# Reading an Interface: A Nanobody Against a Cobalamin Adenosyltransferase

The target is the ethanolamine utilization cobalamin adenosyltransferase from Paenibacillaceae, possibly one domain of it. The binder is a nanobody of 116 residues, numbered sequentially along the chain. All structures and binding outcomes below are computer predictions, not laboratory results.

Target sequence: MKFITEMELRNVYRIEPFTSYMVEYGSRLTPEARQFLTDRQIAVTYGTQEQNQEQKQEPMPNSEQQAEKPDWRRGKLRCQMQSVSALFLLTGQELLEQDVLLAQKVLELSRLFSALQKGERGGTSTADLSFQGCTGITADVLFEDAGDCFEVTDFHIQLERGREIALLHRLRSALRELGFAVLEAAEGSSHEKPEEPVIPGINYMINTLSSFICRTTGGGTCQRQNPLHTAINS

Starting nanobody: EVQLVESGGGLVQAGGSLGLSCSASGLTFSSSSMGWYRQAPGKQREFVARIIAYVLTFYADTVKGRFTISRDNAKNTVYLQMNSLKPEDTAVYYCSSKNLNDEEYWGQGTLVTVSS

Folding the sequences together gives this model.
């Protein structure tokens, strides 16, 4: 028994729009797939039934929610990811007024975030490790919650580049919130947790934004760059 | 018990190609971040490549454009395709996995030797 999803139909439709769709016998449309076809007035036909439905059913792996409708938690998370995607674009646009090079770096992160949203369908995107930034962020911690170098306060907002710092901090804070939203969605589902693999990517983006904030403040408050405290140096 | 087993290492001429694979068991492969590291004799282990969420790949500067990381969740396997190999790529290559609880797992390593 195969389920035909909205994403599958949308991908095919984008490449080559169709006006009718034949559902092979033994296959079923998900609720979103059916809605997709209805919204576009695509005719649905069903394959011939000379052989009855293939009752290769193992109902045991399925909860009743799995059989009919997508989990509303996945829908909510998708909307939350879209909100962060929009914030990336807005932040990049606002930074264009302040620092074009920094804005371009944020928009590069936006493209990587879009790849996370698309998952396997979107293909592979290579991140540039040169955006690690802060010397205290190594390959060992790049994909983990490394924490902030320092707390951004009203002191930092009063600096010459205070607006850039505030814009970056807002975006970083939104990504942290999204990371917890991913974990919440994973805890509420009995299925494979497809959104959970994005956490290291979110951590990478948080750590990259932290390095941008650190460099924008001049690096003087970065606790990760704790001076080499060798007995000789300190 | 989590086990990572690398394979595909061997001797290859400079300019050649070699594919490594790492088979994982005992972990939720689809929820783990998978990567490759290498260690040449007398040197520290260094990052080579990592793949996150099937879509974000990260490479050390020394291997960009020559190496490609990929994964196959159905087979619980991560791959490293190495092209245009150089003698400097000679090392023991280790597969790594890290989950959200900061539990890190390593394979035993597979030796790659690139002769000039």
């Amino acid at each position: 028994m195969k389920f035909i999803t909205e994403m599958e139909l949308r991908n095919v439709y984008r490449i080559e729009p169709f006006t009718s769709y034949m559902v092979e016998y033994g296959s079923r449309l998900t609720p979103e797939a059916r809605q997709f076809l209805t919204d576009r007035q695509i005719a649905v036909t069903y394959g011939t039934q000379e052989q009855n439905q293939e009752q290769k059913q193992e109902p045991m792996p399925n909860s009743e929610q799995q059989a009919e409708k997508p989990d509303w938690r996945r829908g909510k998370l998708r909307c939350q990811m879209q909100s962060v995607s929009a914030l990336f674009l807005l932040t990049g646009q606002e930074l264009l007024e302040q620092d074009v090079l920094l804005a371009q770096k944020v928009l590069e992160l936006s493209r990587l975030f879009s790849a996370l949203q698309k998952g396997e369908r979107g293909g592979t995107s290579t991140a540039d490790l040169s955006f690690q930034g802060c010397t205290g962020i190594t390959a060992d911690v790049l994909f983990e919650d490394a924490g902030d170098c320092f707390e951004v306060t009203d002191f930092h907002i009063q600096l010459e580049r205070g607006r850039e710092i505030a814009l970056l901090h807002r975006l970083r804070s939104a990504l942290r919130e999204l990371g917890f939203a991913v974990l919440e969605a994973a805890e509420g589902s009995s299925h494979e947790k497809p959104e959970e693999p994005v956490i290291p990517g979110i951590n990478y983006m948080i750590n990259t934004l932290s390095s941008f904030i650190c460099r924008t403040t001049g690096g003087g408050t970065c606790q990760r760059q704790n001076p080499l405290h060798t007995a000789i140096n300190s | 018990e989590v086990q990572l087993v690398e394979s595909g290492g061997g001797l290859v001429q400079a300019g050649g190609s070699l594919g490594l694979s790492c088979s994982a068991s005992g972990l939720t492969f689809s929820s783990s971040s998978m990567g490759w590291y290498r260690q040449a004799p007398g040197k520290q282990r260094e990052f080579v490549a990592r793949i996150i969420a099937y879509v974000l790949t990260f490479y050390a500067d020394t291997v960009k454009g020559r190496f490609t990381i990929s994964r196959d969740n159905a087979k619980n396997t991560v791959y490293l395709q190495m092209n245009s190999l150089k003698p400097e790529d000679t090392a023991v290559y280790y597969c790594s996995s890290k989950n959200l609880n900061d539990e890190e797992y390593w394979g035993q390593g597979t030796l790659v030797t690139v002769s000039s």

In the starting model, CDR2 did most of the work. Binder Phe58 sat among the target's Ala127, Leu129, Phe143 and Tyr204, while Leu56 met target Leu112 and Leu116. Backbone hydrogen bonds tied Val55 and Thr57 to a target strand. In CDR3, Lys98 formed a salt bridge with target Glu144, and Leu100 rested against target Ile199.

In each round, swaps were made together on the best design so far, the parent. Swaps made together share one outcome, so none can be judged alone.

## Round 1: S30G, S31T, F58R, K98E

In CDR1, Ser30 and Ser31 only grazed the target, near Pro197. Phe58 filled the greasy CDR2 contact described above, and Lys98 held its salt bridge with target Glu144.

Against the parent, the variant was predicted to lose heavily on affinity, so the parent stayed. The model gave no reliable placement, so the new contacts are unknown. One likely factor is charge: K98E would set a negative side chain near the target's negative Glu144.

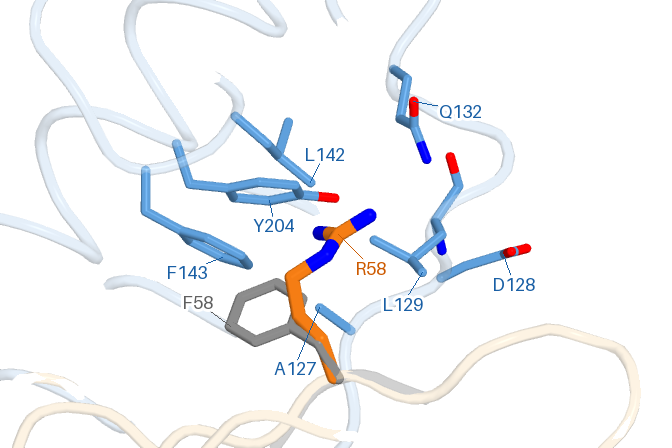
Binder swap F58R, with the variant laid onto the parent's pose, near target Ala127, Leu129, Phe143 and Tyr204 (old side chain gray, new one orange, target residues blue). Throughout, dashed lines are the polar contacts of just the one model drawn; the description keeps to bonds found in a majority of the models.

## Round 2: S31G, F58W, L100F

Ser31 made slight contact with target Glu196 and Pro197. Phe58 again lay among Ala127, Leu129, Phe143 and Tyr204 of the target, and Leu100 touched target Ile199.

The affinity call for this trio was down, with a large predicted loss, and the parent was kept. No trustworthy pose emerged. Tryptophan is aromatic like phenylalanine but larger, so size may have been a problem at position 58.

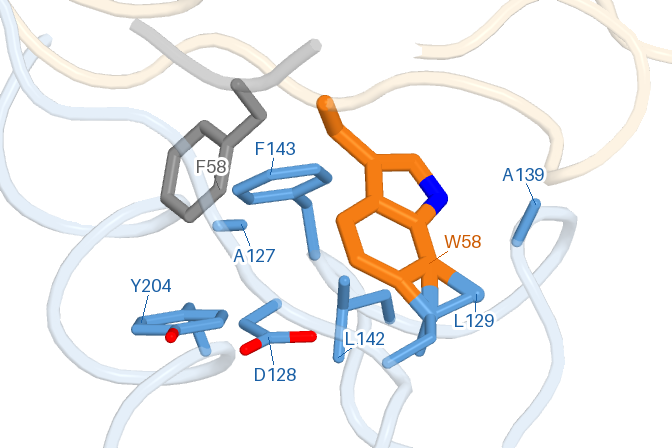
Binder swap F58W beside target Leu129, Leu142, Phe143 and Tyr204.

## Round 3: L56E, F58V, L100D

Here two CDR2 residues and one CDR3 residue changed. Leu56 lay against target Leu112 and Leu116, Phe58 kept its four neighbors, and Leu100 met target Ile199.

The short version: much worse binding was predicted, and the parent stood. The model could not dock the variant with confidence. L56E probably hurt by bringing a charge to a spot lined by target leucines.

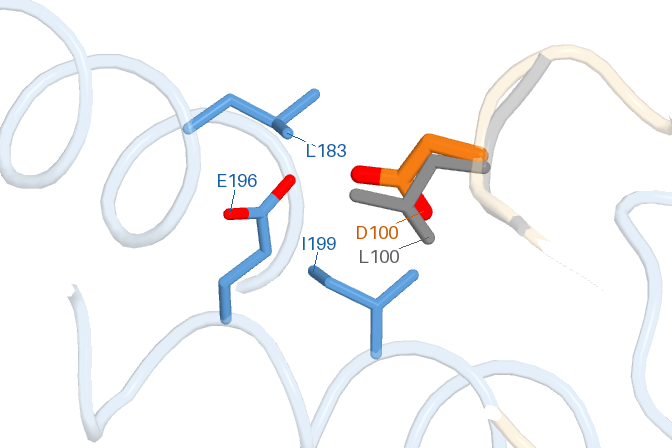
Binder swap L100D, with the variant laid onto the parent's pose, near target Leu183, Glu196 and Ile199.

## Round 4: V55S, N99S, L100Y, N101R

Val55 touched target Leu116, Gly119 and Glu120, and its backbone bonded to that of target Ser125. Leu100 touched target Ile199. Asn99 and Asn101 had no steady contact.

With these four swaps made, the binder was predicted to bind the target better, and the variant became the new parent. Ser55 kept the backbone bond but lost the side-chain contacts. Tyr100 now reached target Leu183, Glu196 and Ile199, while Ser99 and Arg101 still had no steady partner. The larger Tyr100 side chain may explain the gain, though the swaps were not separated.

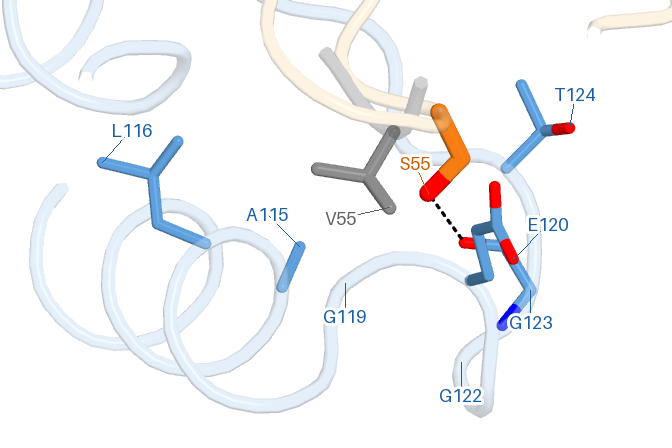
Binder swap V55S near target Leu116, Gly119, Glu120 and Thr124.

## Round 5: S30Y, R50V, I52T, L56G

Ser30 brushed target Pro197. Arg50 lay against target Phe143, Ile52 against target Phe143 and Pro200, and Leu56 against target Leu112 and Leu116.

Following these swaps, the target was predicted to be bound far worse than by the parent, which therefore remained. No dependable pose was found. L56G removes an entire greasy side chain, which likely cost contact with the two target leucines.

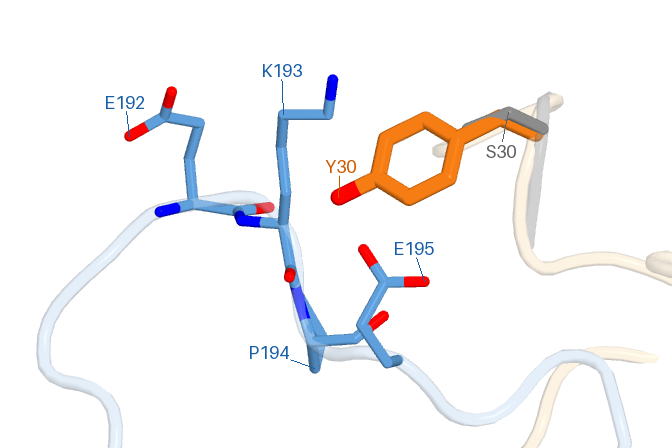
Binder swap S30Y, with the variant laid onto the parent's pose, near target Glu192, Lys193, Pro194 and Glu195.

## Round 6: S33I, Y54N, L56I, F58L

Ser33 lightly touched target Pro200. Tyr54 met target Gly119, Glu120 and Pro197 and hydrogen-bonded to target Glu195. Leu56 and Phe58 held their usual greasy contacts.

From what the model says, this set greatly diminishes binding, and the parent was retained. The variant's pose was too uncertain to read. Y54N and F58L each remove an aromatic ring, a plausible source of lost contact.

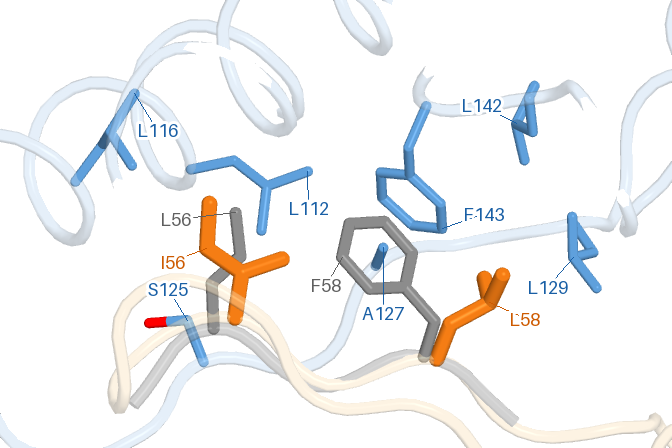
Binder swaps L56I and F58L near target Leu112, Leu116, Leu129 and Phe143.

## Round 7: S33T, T57A, K98R

Ser33 had its light contact with target Pro200. Thr57 touched target Thr124, shared backbone bonds with target Ser125 and Ala127, and hydrogen-bonded through its side chain to the backbone of Ser125 and to Thr126. Lys98 paired with target Glu144.

Against the parent, this variant was predicted to lose on affinity by a wide margin, and it was set aside. Its contacts could not be read. K98R keeps the positive charge, whereas T57A removes the hydroxyl group, so the lost side-chain hydrogen bonds are the likelier culprit.

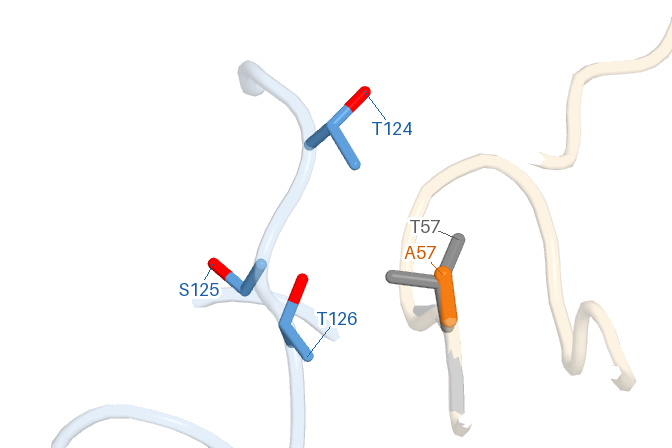
Binder swap T57A, with the variant laid onto the parent's pose, near target Thr124, Ser125 and Thr126.

## Round 8: S30F, S55T, L56R

Ser30 grazed target Pro197, Ser55 shared a backbone bond with target Ser125, and Leu56 lay on target Leu112 and Leu116.

The affinity call was again sharply down in prediction, and the parent held. The model offered no pose worth interpreting. As with L56E, L56R would put a charge beside greasy target side chains, this time a positive one.

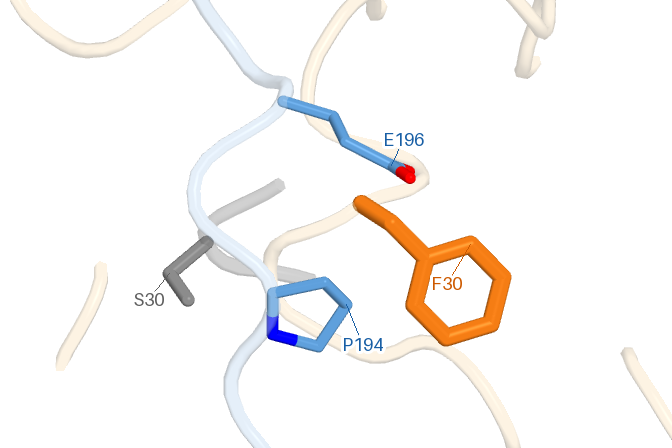
Binder swap S30F, with the variant laid onto the parent's pose, near target Pro194 and Glu196.

## Round 9: I52Y, Y59M, D102N

Ile52 touched target Phe143 and Pro200, Tyr59 touched target Thr126, and Asp102 had no steady contact.

The short version: worse binding was predicted, though not drastically, and the parent stayed. Tyr52 kept both of Ile52's contacts, Met59 made only slight contact with target Ser125 and Ala127, and Asn102 just reached target Glu144. The binder also shifted: Phe47 traded target Leu129 for Phe143, and Ser55 lost its backbone bond to target Ser125. That lost bond may have contributed.

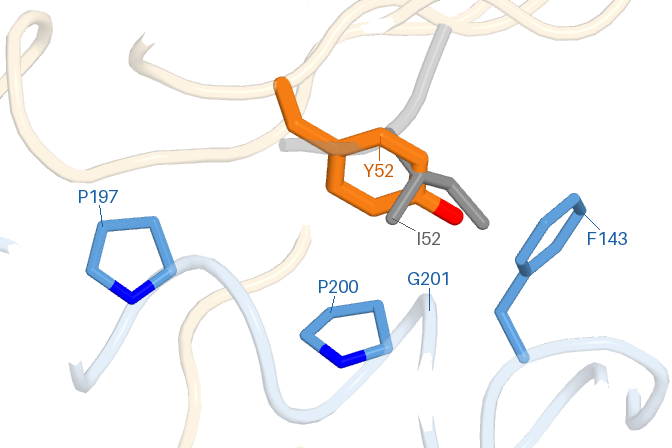
Binder swap I52Y near target Phe143, Pro197, Pro200 and Gly201.

## Round 10: R50W, Y54W, F58L, K98E

Arg50 touched target Phe143. Tyr54 met target Gly119, Glu120 and Pro197 and bonded to Glu195. Phe58 sat in its greasy site, and Lys98 paired with target Glu144.

With these swaps, the binder was predicted to bind the target much worse, so the parent remained. No firm pose resulted. K98E again replaces attraction to Glu144 with likely repulsion.

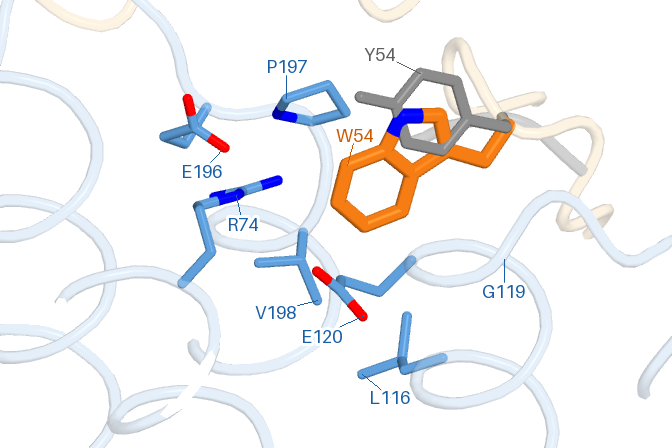
Binder swap Y54W near target Leu116, Gly119, Glu120 and Pro197.

## Round 11: A53V, F58E, Y59W

Ala53 touched target Pro197 and shared a backbone bond with it. Phe58 kept its four target neighbors, and Tyr59 touched target Thr126.

Following these swaps, the target was predicted to be bound far less well than by the parent, which was kept. The pose was unreliable. F58E would place a charge among largely greasy target residues, a likely penalty.

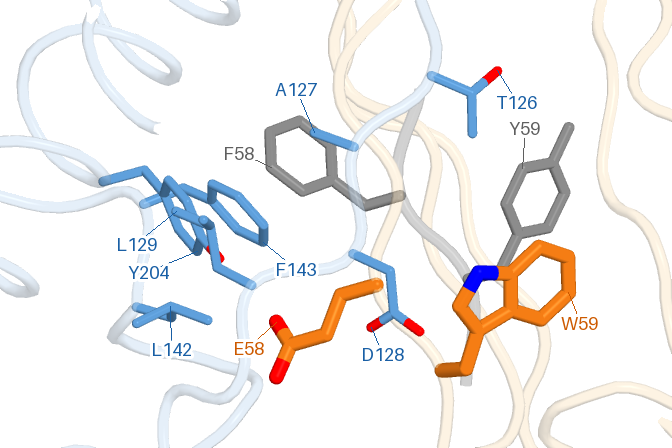
Binder swaps F58E and Y59W near target Thr126, Leu129, Phe143 and Tyr204.

## Round 12: S30N, S55D, K98R

Ser30 grazed target Pro197, Ser55 held a backbone bond with target Ser125, and Lys98 made a salt bridge with target Glu144.

From what the model says, this trio enhances binding, and it became the new parent. Asn30 met target Pro194, Asp55 formed a salt bridge with target Arg121, and Arg98 kept the Glu144 pairing while adding Pro200. The binder shifted, and its Arg45 gained a salt bridge with target Asp140, while Leu56 lost target Leu112. The new pairing of opposite charges at Asp55 probably helped, but its share is unknown.

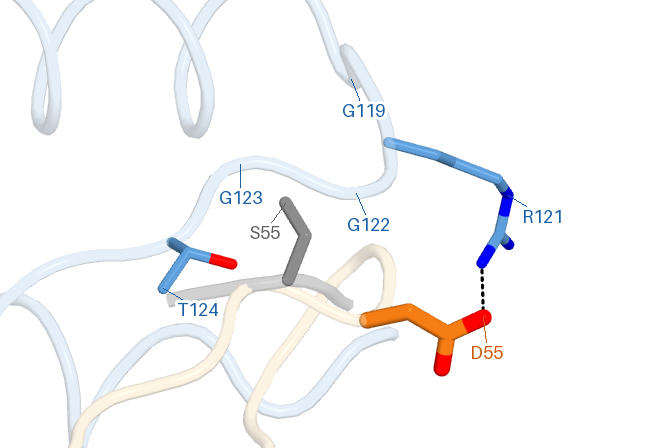
Binder swap S55D near target Gly119, Arg121, Gly122 and Thr124.

## Round 13: S31Y, S33F, Y100N

Ser31's side chain hydrogen-bonded to the backbone of target Glu195. Ser33 touched target Pro197 and Pro200, and Tyr100 touched target Ala186, Glu195 and Pro197.

Against the parent, the variant was predicted to lose badly on affinity, and the parent stayed. Tyr31 met target Glu195 and Pro197, and Phe33 met Phe143 and Pro200, but Asn100 made only faint contacts. The pose moved, and Phe47 lost target Ala127, Leu142 and Phe143. Asparagine's smaller, non-aromatic side chain may account for the weaker contact at position 100.

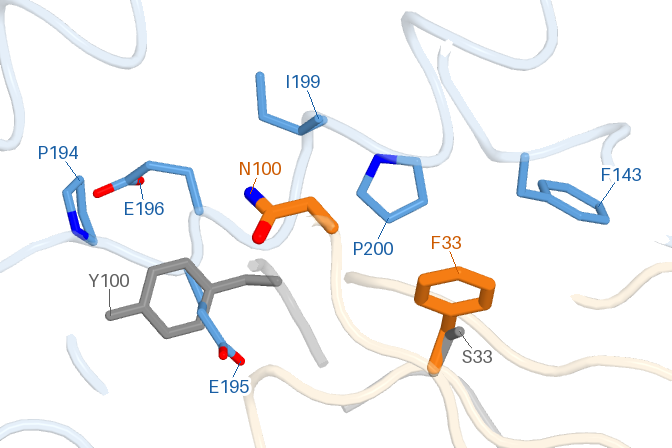
Binder swaps S33F and Y100N, with the old binder laid onto the new pose, near target Phe143, Glu195, Ile199 and Pro200.

## Round 14: D55V, F58R, Y100L

Asp55 held its salt bridge with target Arg121. Phe58 now met target Leu112, Ser125, Phe143 and Tyr204, and Tyr100 touched Ala186, Glu195 and Pro197.

The affinity call was steeply down in prediction, leaving the parent in place. No reliable pose was available. D55V gives up the charge that paired with Arg121, one probable loss among several.

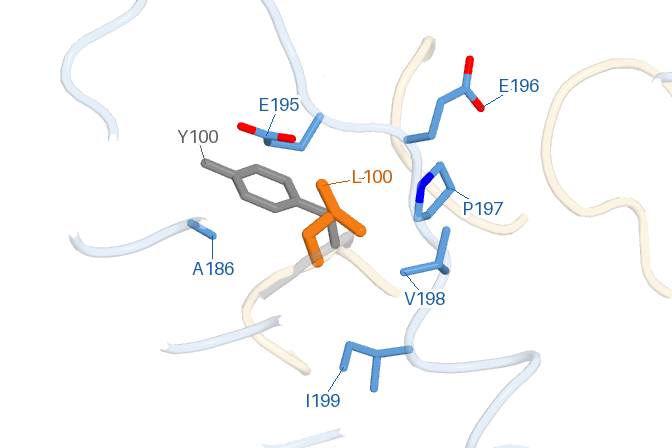
Binder swap Y100L, with the variant laid onto the parent's pose, near target Ala186, Glu195, Pro197 and Ile199.

## Round 15: S33D, Y54R, R98S, S99R

Ser33 touched target Pro197 and Pro200. Tyr54 met target Leu116, Gly119, Arg121 and Glu196, and its backbone bonded to Gly122 and Glu196. Arg98 paired with target Glu144, and Ser99 had no steady contact.

The short version: far worse binding was predicted, and the parent was kept. Asp33 retained only Pro200, Arg54 only Gly119, and Ser98 a trace of Glu144, while Arg99 just reached target Lys193. The pose also shifted. R98S removes the charge behind the Glu144 salt bridge, a likely cost.

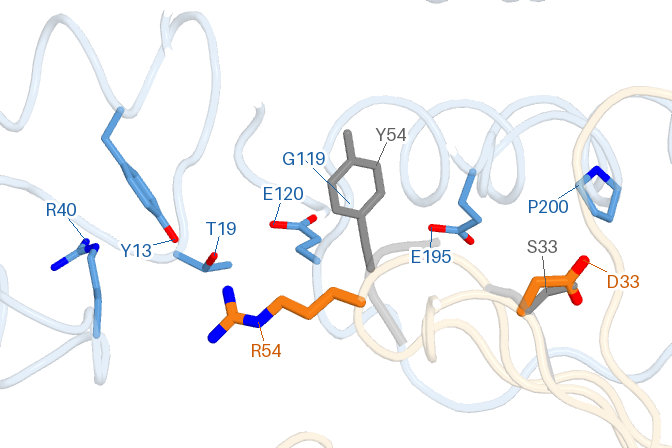
Binder swaps S33D and Y54R, with the old binder laid onto the new pose, near target Gly119, Glu120, Glu195 and Pro200.

## The Overall Best

The best design came from round 12. It carries S30N, V55D, K98R, N99S, L100Y and N101R relative to the start, and it was predicted to bind far better. Its modelled interface is held with moderate confidence.

Final nanobody: EVQLVESGGGLVQAGGSLGLSCSASGLTFNSSSMGWYRQAPGKQREFVARIIAYDLTFYADTVKGRFTISRDNAKNTVYLQMNSLKPEDTAVYYCSSRSYRDEEYWGQGTLVTVSS

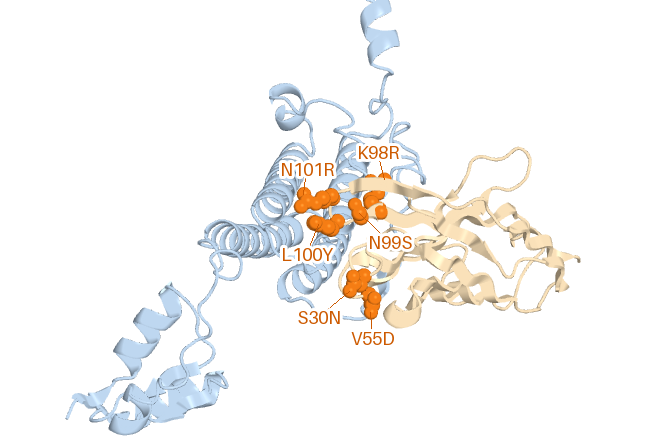
The whole final complex, with the target pale blue, the binder pale orange, and side chains that differ from the start shown as orange spheres.

## What This Target Wants from a Binder

The predictions favor a greasy, aromatic center in CDR2. Phe58 is the clearest case: every set that replaced it, with Arg, Trp, Val, Leu or Glu, fell far behind, though always alongside other swaps. Leu56 follows the same pattern against Glu, Gly, Ile and Arg. Tyr54 also looks worth keeping, since sets with Asn, Trp or Arg there all fared much worse.

Charge should match the target's. Position 98 favors a positive side chain facing Glu144: both sets with Glu and the one with Ser did far worse, while Arg appeared in one losing set and one winning set. Position 55 accepted Ser and then Asp in winning sets, and Asp can pair with Arg121.

At position 100, Tyr arrived in a winning set, while sets with Phe, Asp, Asn or Leu there lost. Thr57, with its hydrogen bonds to the target strand, and the small Ser33 are also best left alone on this evidence.

What to avoid, then, is charge at positions 56 and 58, a negative side chain at 98, and the loss of aromatic rings at 54 and 58. Because swaps were always made in groups, these are leanings, not proofs.